Biochemist: The target is an AB hydrolase-1 domain-containing protein from leotiomyceta.

Target sequence: MDIENDLGNFHVHYVAMLSKRQDAVPLLLLHGWPGSFLEFLPMLDKLRNRYSPDDLPYHLVVPSLPGYAFSSPPPLDKDFGIEDVARLMNQLMLNLGFGAGYMVQGGDVGSKVARVMAAKHDECRGKHLSIPQSRYC

Starting minibinder: SLKNPPKMVEEDGKQLVLDSNGKVLMESDGMGLIIGTMSISLSKKDDTAILTVENTHYNFDTKKTSYSKYESPLSKEETKEYRKMLN

Predicted complex (target, then binder):
Amino acid sequence: MDIENDLGNFHVHYVAMLSKRQDAVPLLLLHGWPGSFLEFLPMLDKLRNRYSPDDLPYHLVVPSLPGYAFSSPPPLDKDFGIEDVARLMNQLMLNLGFGAGYMVQGGDVGSKVARVMAAKHDECRGKHLSIPQSRYC
Amino acid sequence: SLKNPPKMVEEDGKQLVLDSNGKVLMESDGMGLIIGTMSISLSKKDDTAILTVENTHYNFDTKKTSYSKYESPLSKEETKEYRKMLN
């Protein structure tokens, strides 16, 4: 096998909390600007203390968006935009096995990404509207 | 979207993520706090781009580190989309 070019790589950092519950809904949580995945850690901690593995109603996935925290920065010399972020986030959910369908929720820049994901990626079955209280679904 | 993406199945009380060949990419033994990195890379083979998706994660509850790798050829249209974000 002859691989002529390595066109580069891109890293997406994430935190996840997975459920044993068979009907748990995969939920992607997208942070806003100027924020990070840390916005969701207090909520994850509360959920961990409230639910057993068999009762948690969601699989929760909390990435660092490109240019934030531990994910790669956007390429400087390319037209990298919201559609590219949405494609990366969809790929993350597919890699975790959620291609049969997932929901997404975000605020600020995260809500723009969520809207594109719902519009452009069939695996994204819906957008959770971002209201501060909605994280208590 | 990729052809035959990984899928989650349940086996013996575990949730497994399988590639299209049935290889286990990841398993979940229950609710656990996981920290991970998905790495996406694009390589060229003849006129076909190959998307490689690697995942490394650590589960704080089981104290296990897991690695998985998934490869998929891309159409010419998909290649254009991924190339602009990797260069």

Structural biologist: However plausible, these structures and binding effects are predictions, not measurements.

Biochemist: In the binder, is changing serine 28 to threonine, glutamate 81 to lysine and tyrosine 82 to leucine harmful or helpful?

Structural biologist: Very harmful, by prediction. Thr28 reaches target Leu18, but reversing the charge at 81 removes a salt bridge to target Arg87, and Leu82 lacks the hydroxyl for hydrogen bonding to target Gln91.

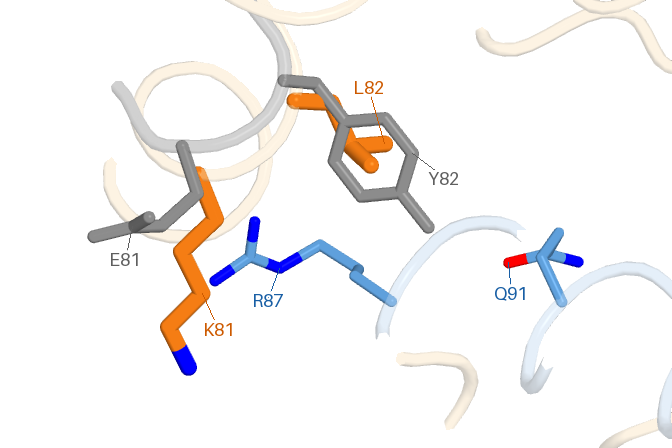
Glutamate 81 to lysine and tyrosine 82 to leucine near target Arg87 and Gln91, with old side chains gray, new ones orange and target residues blue. In every panel, a dashed line is a polar contact in that particular model; the text follows the consensus of the predictions, so the two can differ.

Biochemist: Is binding better after methionine 31 to histidine, methionine 38 to phenylalanine and lysine 44 to leucine?

Structural biologist: No, it's predicted to be worse. Binder Met31 lies against a target patch including Arg48, Pro53 and Leu56, which histidine only grazes. Phe38 adds contact with target Tyr14, but the binder's Glu81 salt bridge disappears.

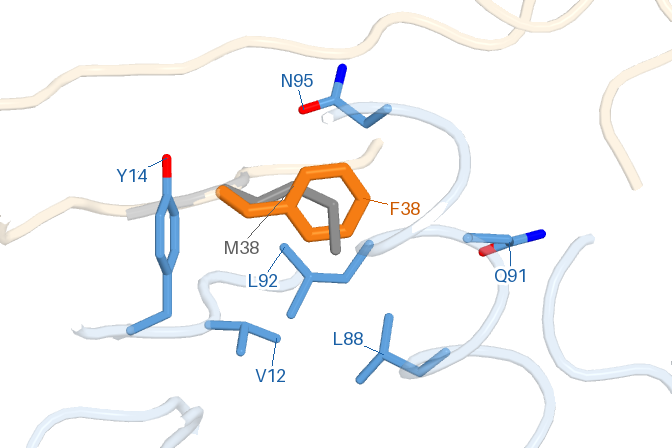
Methionine 38 to phenylalanine near target Val12, Tyr14 and Leu92.

Biochemist: Would you expect methionine 8 to isoleucine, aspartate 29 to alanine and leucine 51 to tryptophan to help engagement?

Structural biologist: No, I'd expect them to hinder it greatly. Position 8 loses its backbone hydrogen bond to target Gly97 and its packing against Phe98. Bulky Trp51 reaches target Leu88 and Gln91, apparently without compensating.

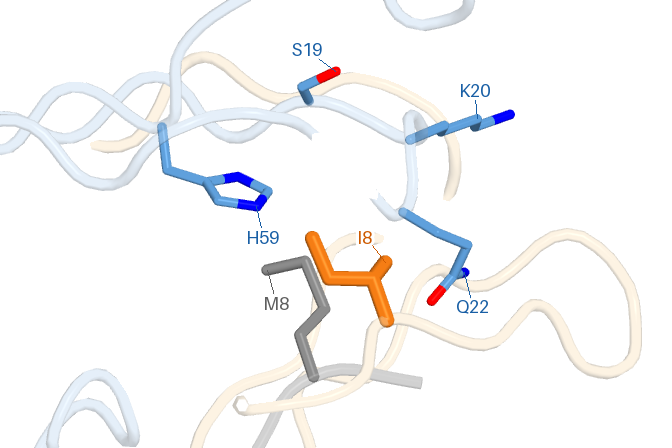
Methionine 8 to isoleucine near target Gln22 and His59, with the old binder overlaid on the new pose.

Biochemist: My colleague thinks methionine 31 to aspartate, tyrosine 70 to glutamate, tyrosine 82 to phenylalanine and asparagine 87 to arginine weaken binding. Do they?

Structural biologist: Yes, the prediction agrees. Short, charged Asp31 keeps only Pro53 of its target patch. Phe82 trades target Arg87 and the Gln91 hydrogen bond for packing against Phe10.

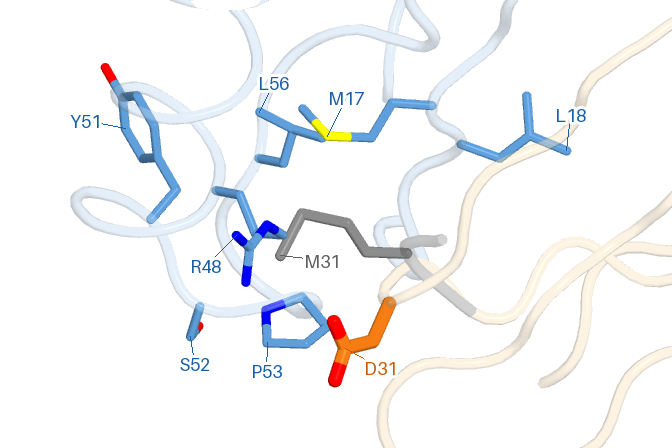
Methionine 31 to aspartate near target Arg48, Pro53 and Leu56.

Biochemist: Sort this variant as stronger, weaker or unchanged: serine 28 to alanine, isoleucine 34 to valine, lysine 44 to leucine and glutamate 81 to glutamine.

Structural biologist: Much weaker, as modelled. Val34, one carbon smaller, keeps target Ala16 but loses Leu18. Neutral Gln81 cannot form the salt bridge, and neighbouring Tyr82 lets go of target Arg87 and Gln91.

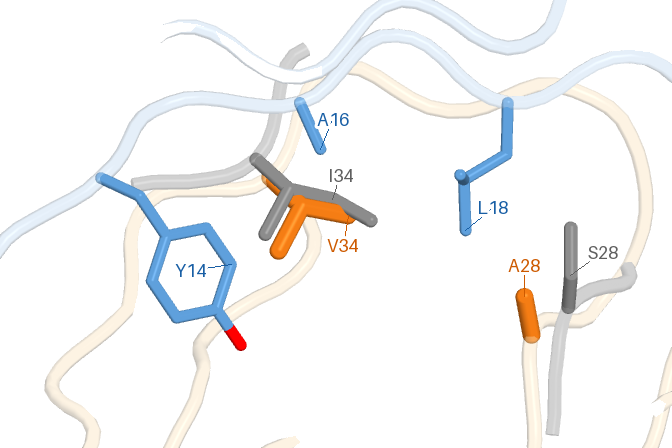
Isoleucine 34 to valine and serine 28 to alanine near target Ala16 and Leu18.

Biochemist: Do serine 41 to alanine, lysine 44 to arginine and glutamate 81 to lysine help or harm the complex?

Structural biologist: They're predicted to harm it badly. Positions 41 and 44 only skim the target either way. Lys81 loses target Arg87, plausibly through repulsion, and binder Lys84 loses its salt bridge to target Asp84.

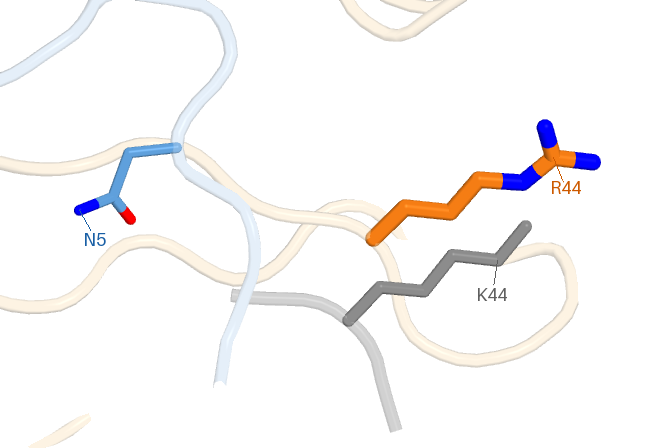
Lysine 44 to arginine near target Asn5.

Biochemist: Does binding improve with glycine 36 to phenylalanine, isoleucine 40 to threonine and serine 43 to tryptophan?

Structural biologist: No, computed binding is far worse. All three sit on the binder strand that pairs with a target strand. Phe36 adds packing against target Tyr14, Ala16 and Leu96, and Trp43 against target Asn5 and Asp6. However, binder positions 38 and 40 both lose target Gln91, so the original snug fit may matter more than added bulk.

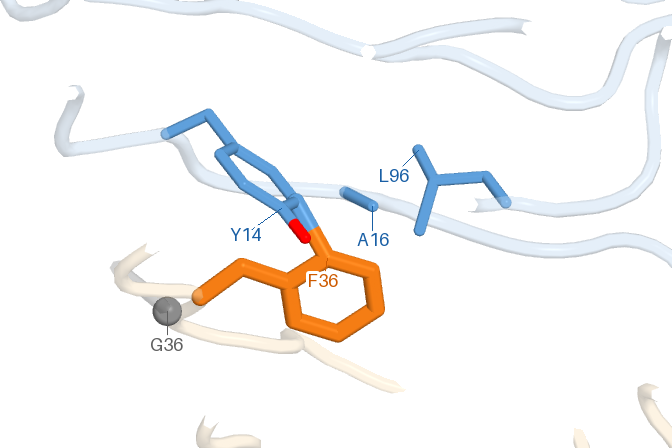
Glycine 36 to phenylalanine near target Tyr14, Ala16 and Leu96.

Biochemist: Should serine 1 to glutamine, methionine 8 to glutamate, lysine 44 to arginine and glutamate 81 to lysine help the binder engage?

Structural biologist: No, they're expected to hinder it. Arg44 gains a backbone hydrogen bond with target Asn5, but Glu8 loses the one with target Gly97, along with the Phe98 contact. Lys81 touches target Arg87 without a salt bridge.

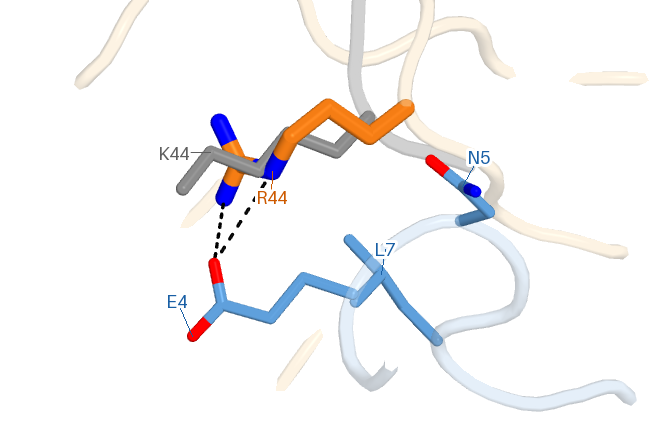
Lysine 44 to arginine near target Glu4, Asn5 and Leu7.

Biochemist: My colleague expects poorer binding from glutamine 15 to leucine, serine 28 to isoleucine, glycine 30 to proline and threonine 37 to serine. Your opinion?

Structural biologist: Predicted binding is actually stronger, and this variant becomes the baseline. Leu15 and Ile28 settle against target Leu18, and Pro30 against target Lys20, where their predecessors make little contact. Ser37 stays marginal. Covering an exposed leucine with nonpolar side chains probably helps, though no substitution is tested alone.

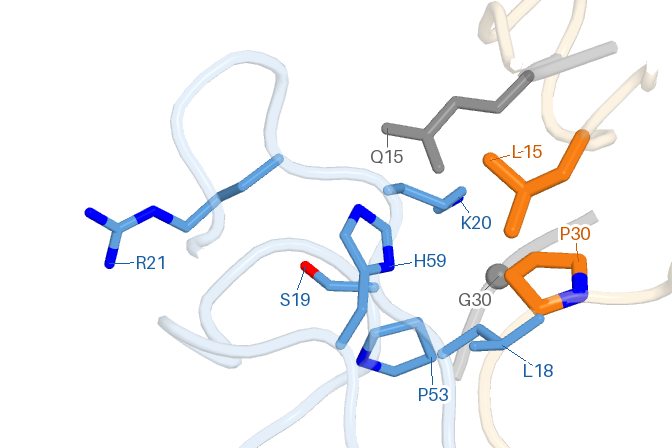
Glutamine 15 to leucine and glycine 30 to proline near target Leu18, Ser19 and Lys20.

Biochemist: Stronger, weaker or unchanged against that baseline: aspartate 61 to glutamine, tyrosine 70 to threonine and methionine 85 to asparagine?

Structural biologist: Weaker in the prediction, and the binder shifts position. Gln61 forfeits a salt bridge with target Arg48. On the binder's helix, Met85 spans target Phe80, Asp84, Arg87 and Leu88, whereas short, polar asparagine keeps only Phe80.

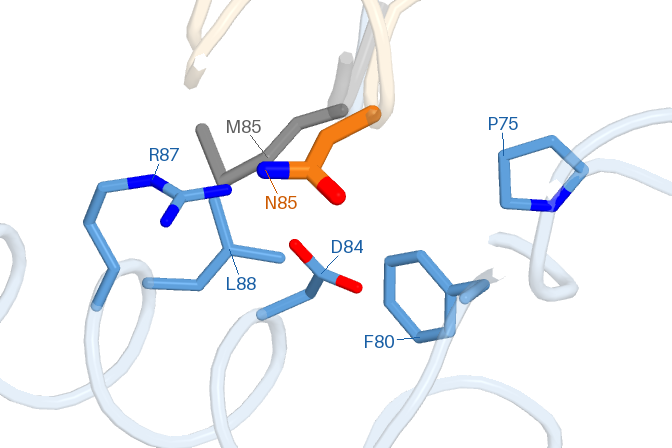
Methionine 85 to asparagine near target Phe80, Asp84, Arg87 and Leu88.

Biochemist: Are proline 30 to glycine, glycine 32 to glutamine and leucine 51 to valine harmful or helpful?

Structural biologist: Helpful, as modelled, so all three enter the baseline. Gln32 makes a backbone hydrogen bond with target Leu18, and Val51 rests against target Asn95, whereas leucine only brushes Gln91. Glycine 32 makes that same bond in several weaker variants, so it probably isn't the whole explanation. Proline's packing against target Lys20 appears dispensable.

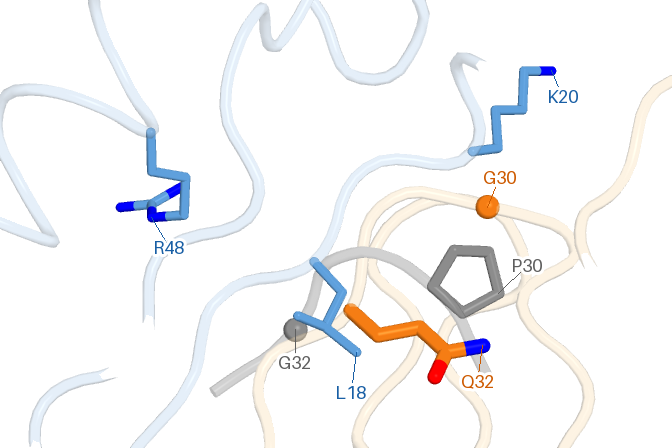
Proline 30 to glycine and glycine 32 to glutamine near target Leu18 and Lys20.

Biochemist: Is binding better after glycine 13 to proline, methionine 31 to glutamine, lysine 45 to arginine and glutamate 54 to aspartate, or not?

Structural biologist: It's predicted to be far worse. In the baseline, Met31 contacts target Arg48, Pro53 and Leu56, and Lys45 contacts target Asn5. This variant cannot be placed reliably, so there are no new contacts to explain the drop.

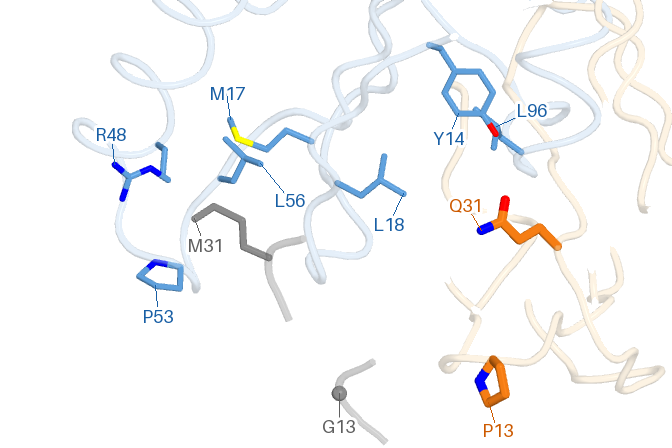
Methionine 31 to glutamine and glycine 13 to proline, overlaid on the earlier pose, with target Arg48, Pro53 and Leu56.

Biochemist: Would you expect glutamine 32 to methionine, serine 39 to histidine and valine 51 to asparagine to help?

Structural biologist: No, predicted engagement seems unaffected, and the baseline stays. Met32 keeps the backbone bond to target Leu18. His39 swaps a hydrogen bond to target His11 for packing there and against Asn9, while Asn51 swaps packing for a hydrogen bond at target Asn95. These trades may cancel.

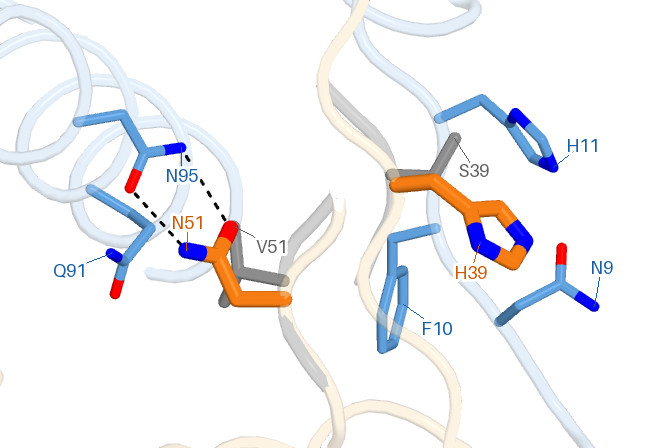
Serine 39 to histidine and valine 51 to asparagine near target Asn9, His11 and Asn95.

Biochemist: Is it true, as my colleague suspects, that methionine 38 to alanine, lysine 84 to arginine and methionine 85 to tyrosine reduce binding?

Structural biologist: Yes, sharply, by prediction. Ala38 keeps its backbone bond but loses packing against target Val12, Gln91 and Leu92. Arg84 and Tyr85 bond to the backbone of target Asp79, and position 85 leaves target Phe10, Phe80 and Leu88. Polar bonds seem a poor exchange for that hydrophobic contact.

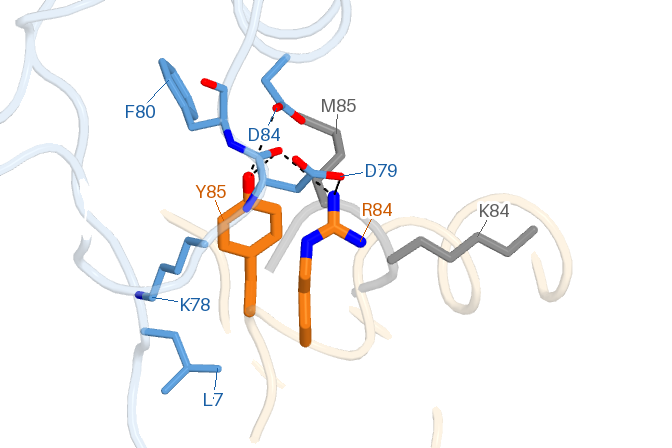
Methionine 85 to tyrosine and lysine 84 to arginine near target Lys78 and Asp79, with the old binder overlaid on the new pose.

Biochemist: Which bin suits glycine 13 to glutamine, leucine 15 to asparagine and leucine 86 to methionine: stronger, weaker or no change?

Structural biologist: No clear change is predicted, so the baseline stays. Leu15 lies along target Lys20 to Gln22, while asparagine hydrogen bonds to that loop's backbone, perhaps an even trade. Met86 keeps target Gly8 and Phe10 but loses Leu7, and position 13 remains peripheral.

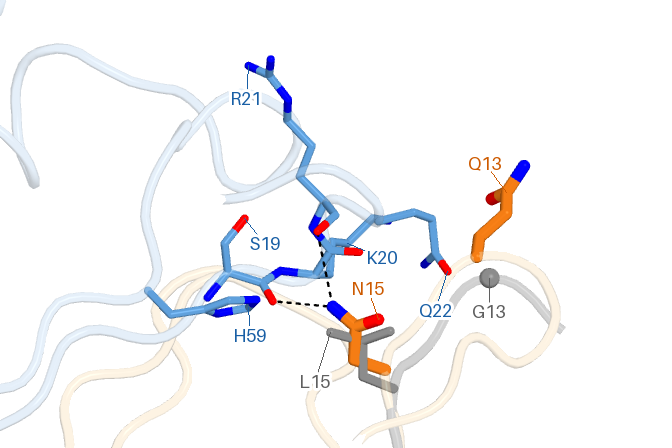
Leucine 15 to asparagine and glycine 13 to glutamine near target Ser19, Lys20 and Arg21.

Biochemist: Is changing methionine 31 to phenylalanine, isoleucine 40 to methionine and leucine 74 to histidine helpful or harmful?

Structural biologist: Very harmful, as computed, and the binder sits differently. Phe31 holds target Arg48 but loses Pro53 and Leu56, Met40's side chain moves from target Phe10 to Leu88, and His74 hardly reaches the target. Shape seems to matter as well as hydrophobicity.

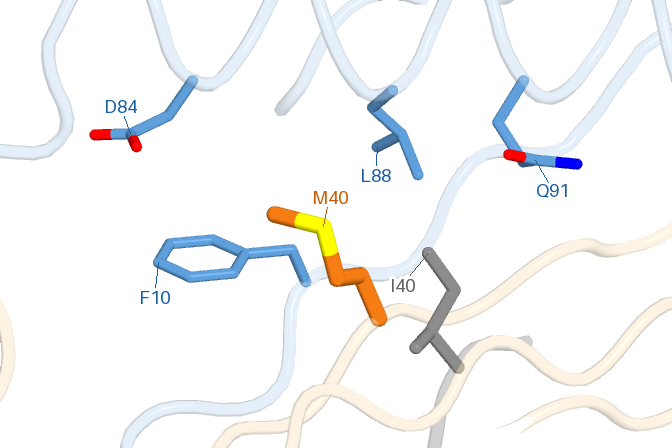
Isoleucine 40 to methionine near target Phe10 and Leu88.

Biochemist: Which design is best overall?

Structural biologist: The one carrying glutamine 15 to leucine, serine 28 to isoleucine, glycine 32 to glutamine, threonine 37 to serine and leucine 51 to valine, with position 30 back to glycine. It's predicted to bind far better than the start, with a confidently modelled interface.

Its sequence: SLKNPPKMVEEDGKLLVLDSNGKVLMEIDGMQLIIGSMSISLSKKDDTAIVTVENTHYNFDTKKTSYSKYESPLSKEETKEYRKMLN

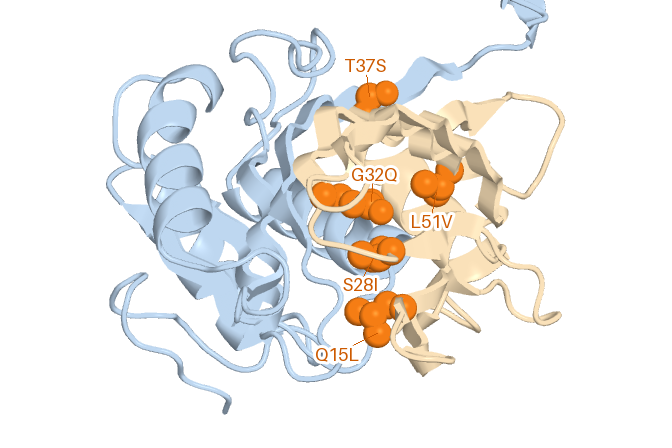
The final complex, with the target pale blue, the binder pale orange and side chains differing from the start as orange spheres.

Biochemist: What does this target want from a binder?

Structural biologist: The predictions favor backbone pairing of binder residues 32 to 44 along target Leu18 to Asn5, supported by well-fitted nonpolar side chains. Binder Ile28 and Ile34 cover target Leu18, Met38 meets target Val12 and Leu92, and Ile40, Leu42, Met85 and Leu86 gather around target Phe10. Flexible methionines also suit position 8, against target Phe98, and position 31, against target Pro53 and Leu56. For polar contacts, they favor acidic Glu81 opposite target Arg87 and Tyr82 beside target Gln91, while binder positions 15 and 51 can accept either packing or hydrogen bonding.

Because substitutions come in groups, each assignment is an inference. Still, the predictions argue against replacing binder Met31 or Met85, removing the negative charge at 81, shrinking 34 or 38, or adding aromatic bulk at the expense of existing contacts.